# Designing a minibinder against a Cryobacterium NTP pyrophosphohydrolase

The target is an NTP pyrophosphohydrolase from Cryobacterium, or possibly one domain of it.

Target sequence: MTAVTASDLRGRTHITSRALTRLIRVLSAEALTVSADQVTVGLTDAAGRLAVHVRAPIGITSLSATRSWPDPHSDGTVLQRTERARQHIRLETGRLTGTDVAHVIVQVSGATINPEGRRLL

The starting design is a 91-residue minibinder: MSEEERREKLKRLKELIKFALSLDDSIEGRAIFVQAVAIVQSMAVDVLGIDVNFPFTVTISDEGVTVISDEELRRTKKGLKKVLKIIEEAE

The predicted pose of the binder on its target:
Amino acid sequence: MTAVTASDLRGRTHITSRALTRLIRVLSAEALTVSADQVTVGLTDAAGRLAVHVRAPIGITSLSATRSWPDPHSDGTVLQRTERARQHIRLETGRLTGTDVAHVIVQVSGATINPEGRRLL
Amino acid sequence: MSEEERREKLKRLKELIKFALSLDDSIEGRAIFVQAVAIVQSMAVDVLGIDVNFPFTVTISDEGVTVISDEELRRTKKGLKKVLKIIEEAE
């Protein structure tokens, strides 16, 4: 599914905080490979701009066999993935909603293990 | 999974836990520690069939990066030592 077009956003200048929270929850879940119900989103106003706080675990695929040690992670380290998620949320929220995002804070609290090879969307 | 494959994975899990416990308390050491802990958590499910959760928090913002608190580090190391003891007593 392609992103919402600019014409759709130009027809509406306001987005409810509930709708924005739901969007950011989905973006975060995708980026951190966790279920959306594991994501907590806080929105605040930063001088007329949006400040986003995301708290969630990070999804780790169950590794039944790895050939390399100590870091066989093909998708990057926890720190790398967390920073990538932060940038993704910032960029996609702005792009999809037209909202001026001042900053995004991502707080990863532990890991959750996804079943063998399955990635949660 | 064969008994030989399982035994090899147990050895690797034990080595990874010992490696994590050997890391110093620097910011870089904590970053490597968190990565190692995440891998241990995944391997423990696959190899031991146990669902373990190790507390750590990573916060990234425009102001910087915070990697696992002192309290979380202590608790997670304690958990790692428990898993290591389980592996060694089963050998």

The site combines an exposed strand edge around the target's Val106 and Val108, a helix running from Val78 to Arg90, and a stretch from Ile60 to Trp69. The binder pairs a strand with that edge and lays its second helix alongside.

All structures and binding effects here are computed, and none has been measured. Each mutant is compared with the baseline, the best design up to that point.

## F19T + V58S

F19T + V58S is predicted to impair binding. The binder's Phe19 rests against the target's Trp69, which threonine hardly reaches. Ser58 keeps valine's backbone hydrogen bond to the target's Val108 but loses its contact with Leu79. Both substitutions remove hydrophobic surface, so either could be responsible.

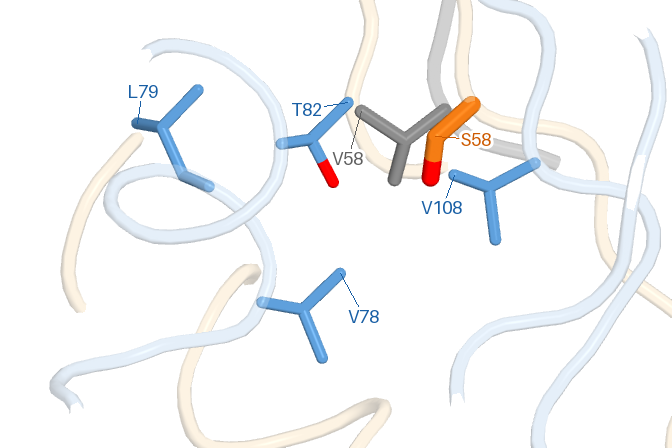
V58S near the target's Leu79 and Val108, with the old side chain gray, the new one orange and target residues blue. Only one of the repeated predictions is pictured each time, with dashes for its possible hydrogen bonds; some don't hold up in repeat predictions, and the text doesn't count them.

## F56A + T57S

Predicted affinity is lower for F56A + T57S. The binder's Phe56 lies against the target's Gly110 and Ala111 and forms a backbone hydrogen bond with Gly110. Alanine loses that bond and only grazes the surface, a likely cost. Next door, Ser57 trades contact with the target's Gln107 for Ser109.

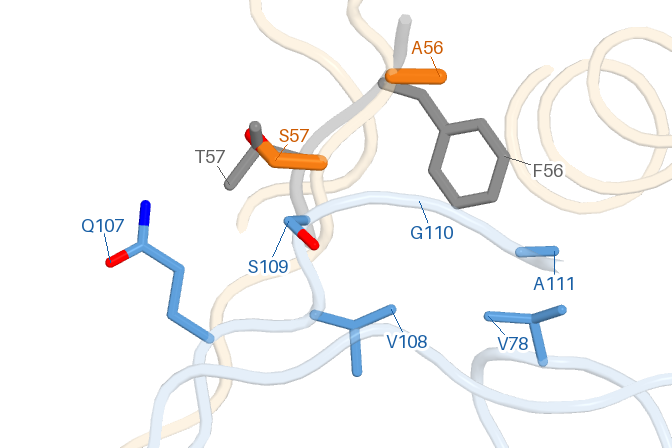
F56A and T57S beside the target's Gln107, Ser109, Gly110 and Ala111.

## A38I + D46A

A38I + D46A is predicted to improve binding. In the binder's second helix, Ala38 touches the target's Ile60, while isoleucine reaches Val78 as well, plausibly filling a hydrophobic gap. D46A removes a charge and gives up contact with the target's Ser64. Their contributions cannot be separated, and both enter the baseline.

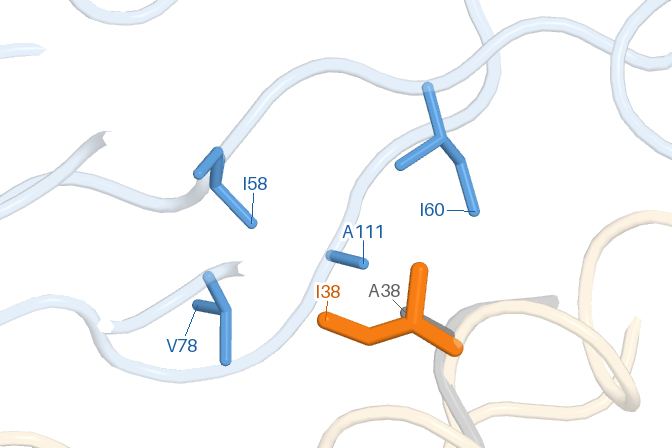
A38I with the target's Ile60, Val78 and Ala111.

## I32V + F56Y

The calculation disfavors I32V + F56Y. Shortening the binder's Ile32 removes its contact with the target's Trp69. Tyr56 keeps phenylalanine's interactions with the target's Gly110 and adds a hydrogen bond to the Ala111 backbone, but the binder's Val58 loses touch with the target's Leu79 and Thr82.

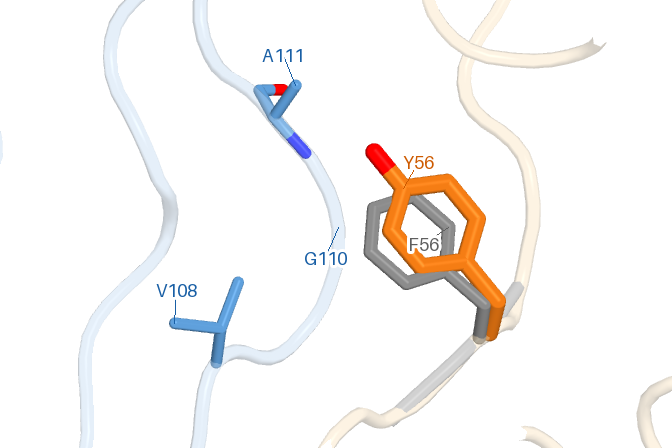
F56Y next to the target's Val108, Gly110 and Ala111.

## A36Q + F56Y

Predicted affinity also decreases with A36Q + F56Y. Binder position 36 has no lasting target contact as either residue. Tyr56 again bonds to the target's Ala111, and the binder's Val58 again loses the same packing. The repetition suggests that the hydroxyl costs more than it earns, though tyrosine is not tested alone.

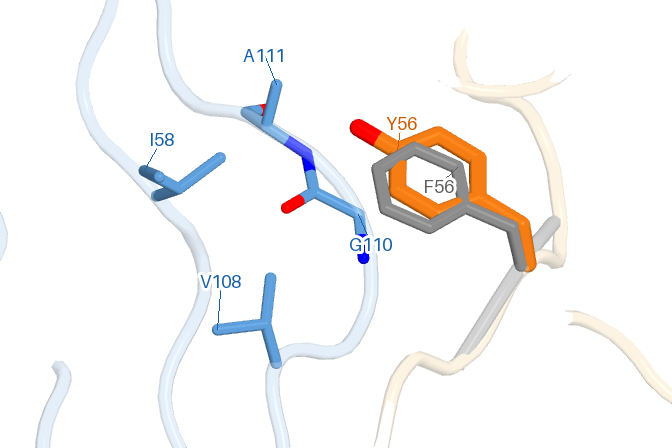
F56Y among the target's Ile58, Val108, Gly110 and Ala111.

## Q35Y + S61W

Q35Y + S61W is predicted to destabilize the complex substantially. The binder's Gln35 touches the target's Trp69 and Thr77 and hydrogen-bonds to the Val78 backbone. Tyrosine retains only Thr77, perhaps because a rigid ring cannot stand in for a flexible amide. Trp61 adds bulk against the target's Ile105, which serine already contacts.

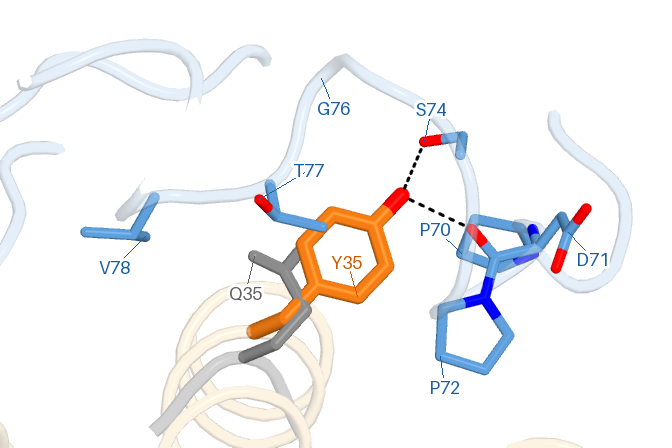
Q35Y near the target's Pro72, Thr77 and Val78.

## A36L + T57N

Predicted affinity is much lower for A36L + T57N. Binder position 36 stays off the interface. Asn57 gains a hydrogen bond to the target's Gln107 and contact with Ser109, but the binder's Thr59 loses its own Gln107 bond, and its Val58 loses packing. Asparagine suits strands less well than threonine, which may contribute.

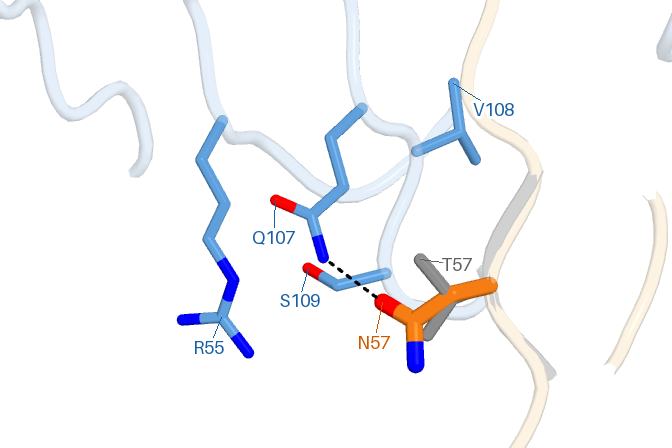
T57N beside the target's Gln107 and Ser109.

## T59V + S61D

T59V + S61D is disfavored by the calculation. Valine resembles the binder's Thr59 in shape and still touches the target's Gln107, but it has no hydroxyl to keep the hydrogen bond. Asp61, like serine, sits against the target's hydrophobic Ile105, where a charge may be costly.

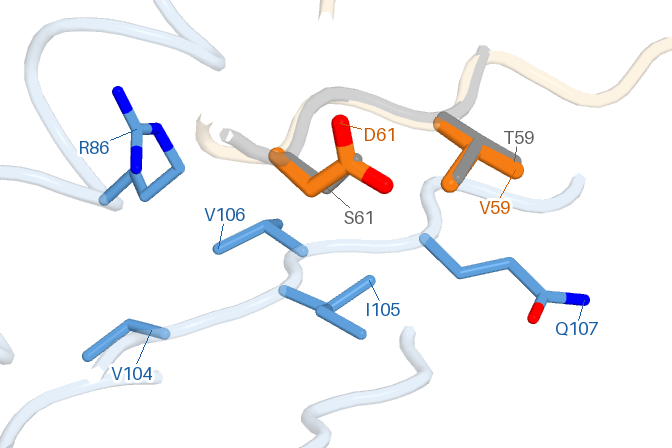
T59V and S61D along the target's Ile105, Val106 and Gln107.

## A36G + I39L

A36G + I39L leaves predicted affinity essentially unchanged, and the baseline stays. Binder position 36 still makes no steady contact. Ile39 touches the target's Trp69, whereas leucine only brushes Pro70, suggesting that this particular contact is dispensable.

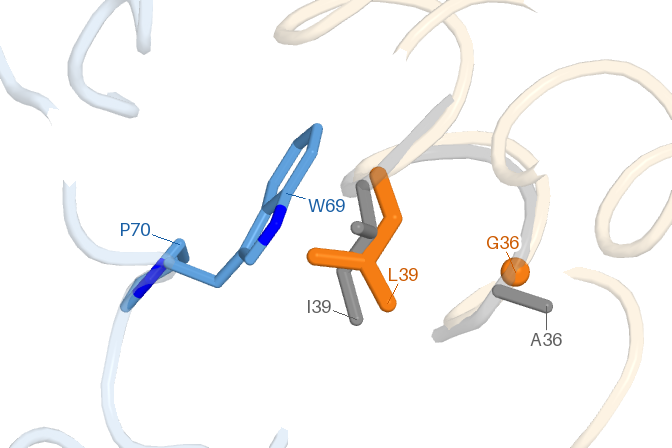
I39L and A36G, shown with the target's Trp69 and Pro70.

## K9R + V45E

Predicted affinity increases with K9R + V45E. The binder's Lys9 has no steady partner in the baseline, while arginine reaches the target's Trp69. Glu45 preserves valine's contact with the target's Ile113 and adds hydrogen bonds to Ser62 and Ser64. Glutamate seems suited to this mixed surface, offering a carbon stem to isoleucine and a carboxylate to the serines. Both substitutions carry forward.

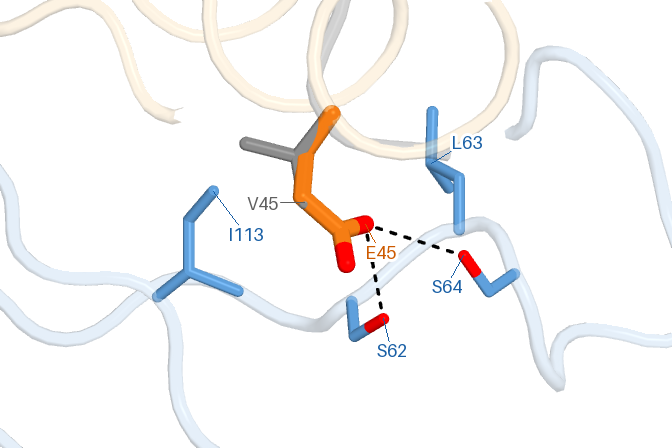
V45E with the target's Ser62, Ser64 and Ile113.

## I39D + S42Q

I39D + S42Q is predicted to stabilize the complex. The binder's Ile39 now only skims the target's Pro70, whereas aspartate touches and hydrogen-bonds to His73. Gln42 keeps serine's bond to the target's Thr61 backbone and its Leu63 contact, and also reaches Ile60. Either gain could matter, and the pair becomes part of the baseline.

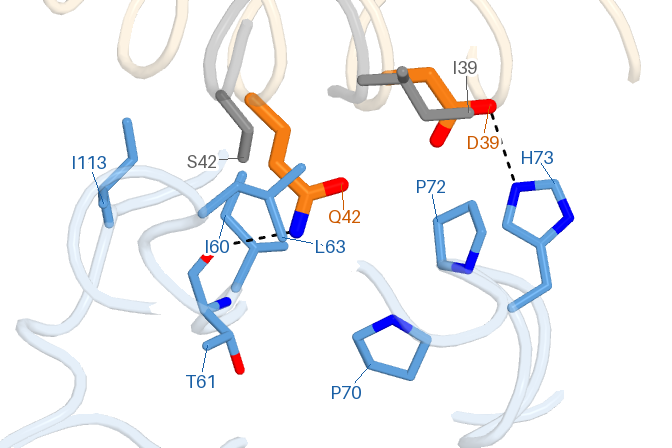
S42Q and I39D near the target's Ile60, Thr61, Leu63 and His73.

## Q41R + F56L

Q41R + F56L is predicted to impair binding severely. The binder's Gln41 nestles against the target's Ile60 and Ala111 and bonds to the Ala111 backbone. Arginine keeps the bond but moves its packing to Ile113. Leu56 likewise keeps its backbone bond to the target's Gly110 but loses the ring's contact there. Hydrogen bonds alone seem insufficient without a close fit.

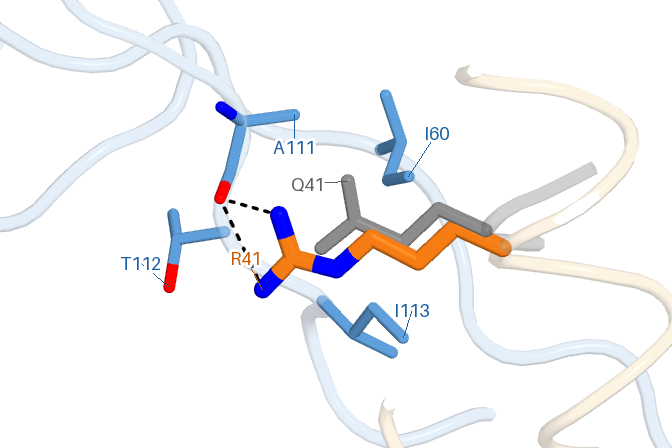
Q41R beside the target's Ile60, Ala111 and Ile113.

## R9M + F56H

For R9M + F56H, predicted affinity is lower. The binder's Met9 touches the target's Trp69 as arginine does, though without the positive charge. The smaller, more polar His56 stays against the target's Gly110 but loses the backbone hydrogen bond, which may loosen this end of the strand pairing.

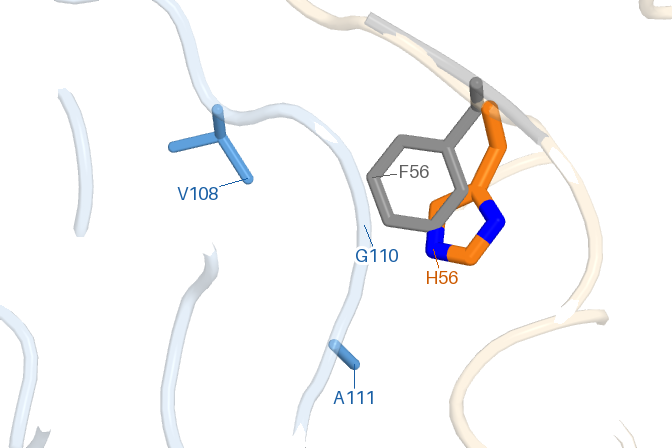
F56H next to the target's Val108, Gly110 and Ala111.

## A31S + Q41Y

Predicted affinity drops sharply with A31S + Q41Y. Ser31 sits closer to the target's Leu79 than alanine does, but Tyr41 loses all of glutamine's contacts. The binder shifts, separating its Arg9 from the target's Trp69 and its Ile38 from Val78. The ring probably cannot fit where glutamine does.

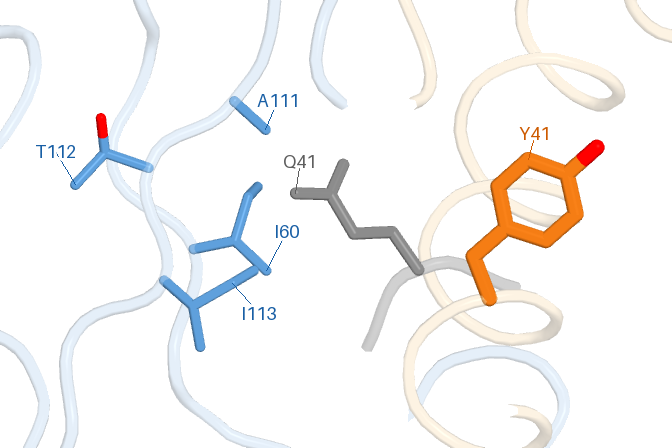
Q41Y with the target's Ile60, Ala111 and Ile113.

## E45L + F54S

E45L + F54S is predicted to destabilize the complex. Leu45 still touches the target's Ile113 but cannot make glutamate's hydrogen bonds to Ser62 and Ser64, consistent with those bonds being useful. The binder's Phe54 only grazes the target's Gly110, though replacing it with serine could also unsettle its own loop.

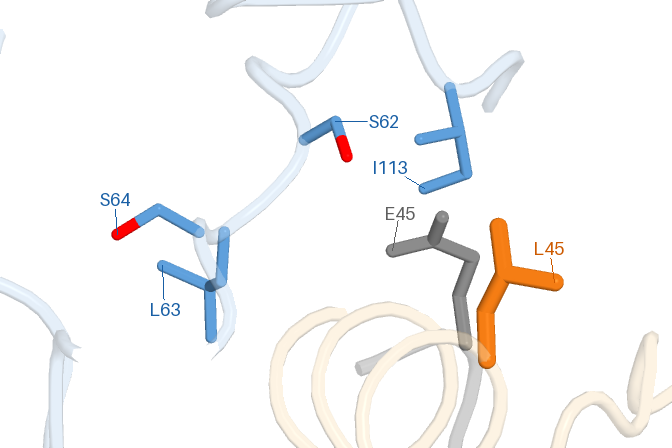
E45L near the target's Ser62, Ser64 and Ile113.

## R9K + I60V

Predicted affinity holds about level with R9K + I60V, and neither is kept. The binder's Lys9 contacts the target's Trp69 here, hinting that the earlier gain owes more to Glu45 than to Arg9. Binder Val60 preserves isoleucine's packing against the target's Thr82, Glu83 and Arg86, along with its backbone bond to Val106.

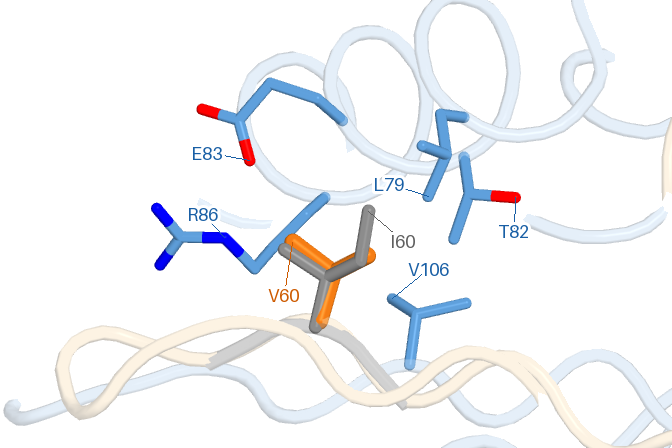
I60V among the target's Thr82, Glu83, Arg86 and Val106.

## D51E + F56W

D51E + F56W makes little difference to predicted affinity, so the baseline stands. Trp56 keeps the backbone bond to the target's Gly110 and spreads onto Val78, Val108 and Ala111, while Glu51 loses aspartate's contact with Ile113. The effects may cancel. The binder's Val58 again loses the target's Thr82, so that loss need not be harmful in itself.

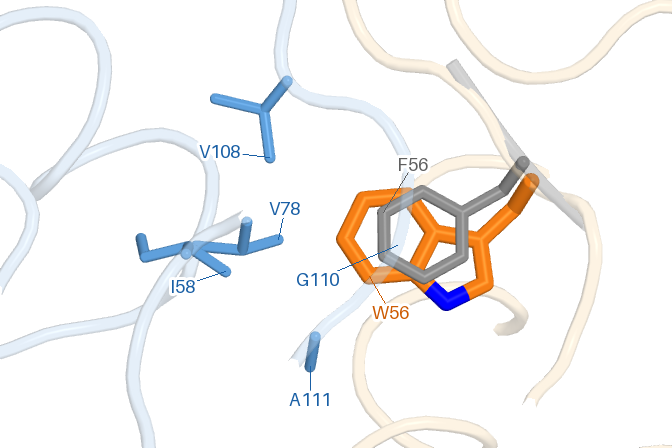
F56W with the target's Val78, Val108, Gly110 and Ala111.

## What the target wants from a binder

The best design carries K9R + A38I + I39D + S42Q + V45E + D46A, and its predicted affinity is far higher than that of the start, with a confidently modelled interface.

Final sequence: MSEEERRERLKRLKELIKFALSLDDSIEGRAIFVQAVIDVQQMAEAVLGIDVNFPFTVTISDEGVTVISDEELRRTKKGLKKVLKIIEEAE

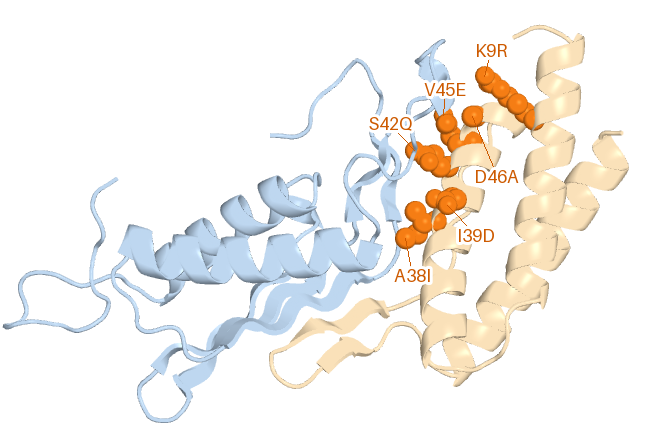
The final complex, with the target pale blue, the binder pale orange and side chains that differ from the start as orange spheres.

The predictions favor preserving the strand pairing, in which binder positions 56, 58 and 60 bond to the backbone of the target's Gly110, Val108 and Val106. Position 56 suits a large hydrophobic ring, phenylalanine or perhaps tryptophan. Valine suits 58, either isoleucine or valine suits 60, and threonines suit 57 and 59, the latter bonding to the target's Gln107. The binder's Asp62, never varied, forms salt bridges with the target's Arg86 and Arg90.

On the binder's second helix, the calculation favors hydrophobic Ile38 against the target's Ile60 and Val78, surrounded by polar side chains that both pack and hydrogen-bond. Gln35, Gln41 and Gln42 reach the target's backbone, Asp39 meets its His73, and Glu45 meets its Ser62 and Ser64. Small Ala46 lies against the target's Leu63 and Trp69, and either arginine or lysine at binder position 9 can reach Trp69.

Because substitutions come in pairs, the warnings are inferences. The predictions argue against tyrosine at 35, arginine or tyrosine at 41, a purely hydrophobic residue at 45, smaller or more polar residues at 56, and bulk or negative charge at 61. They also disfavor gaining a hydrogen bond at the expense of neighboring packing.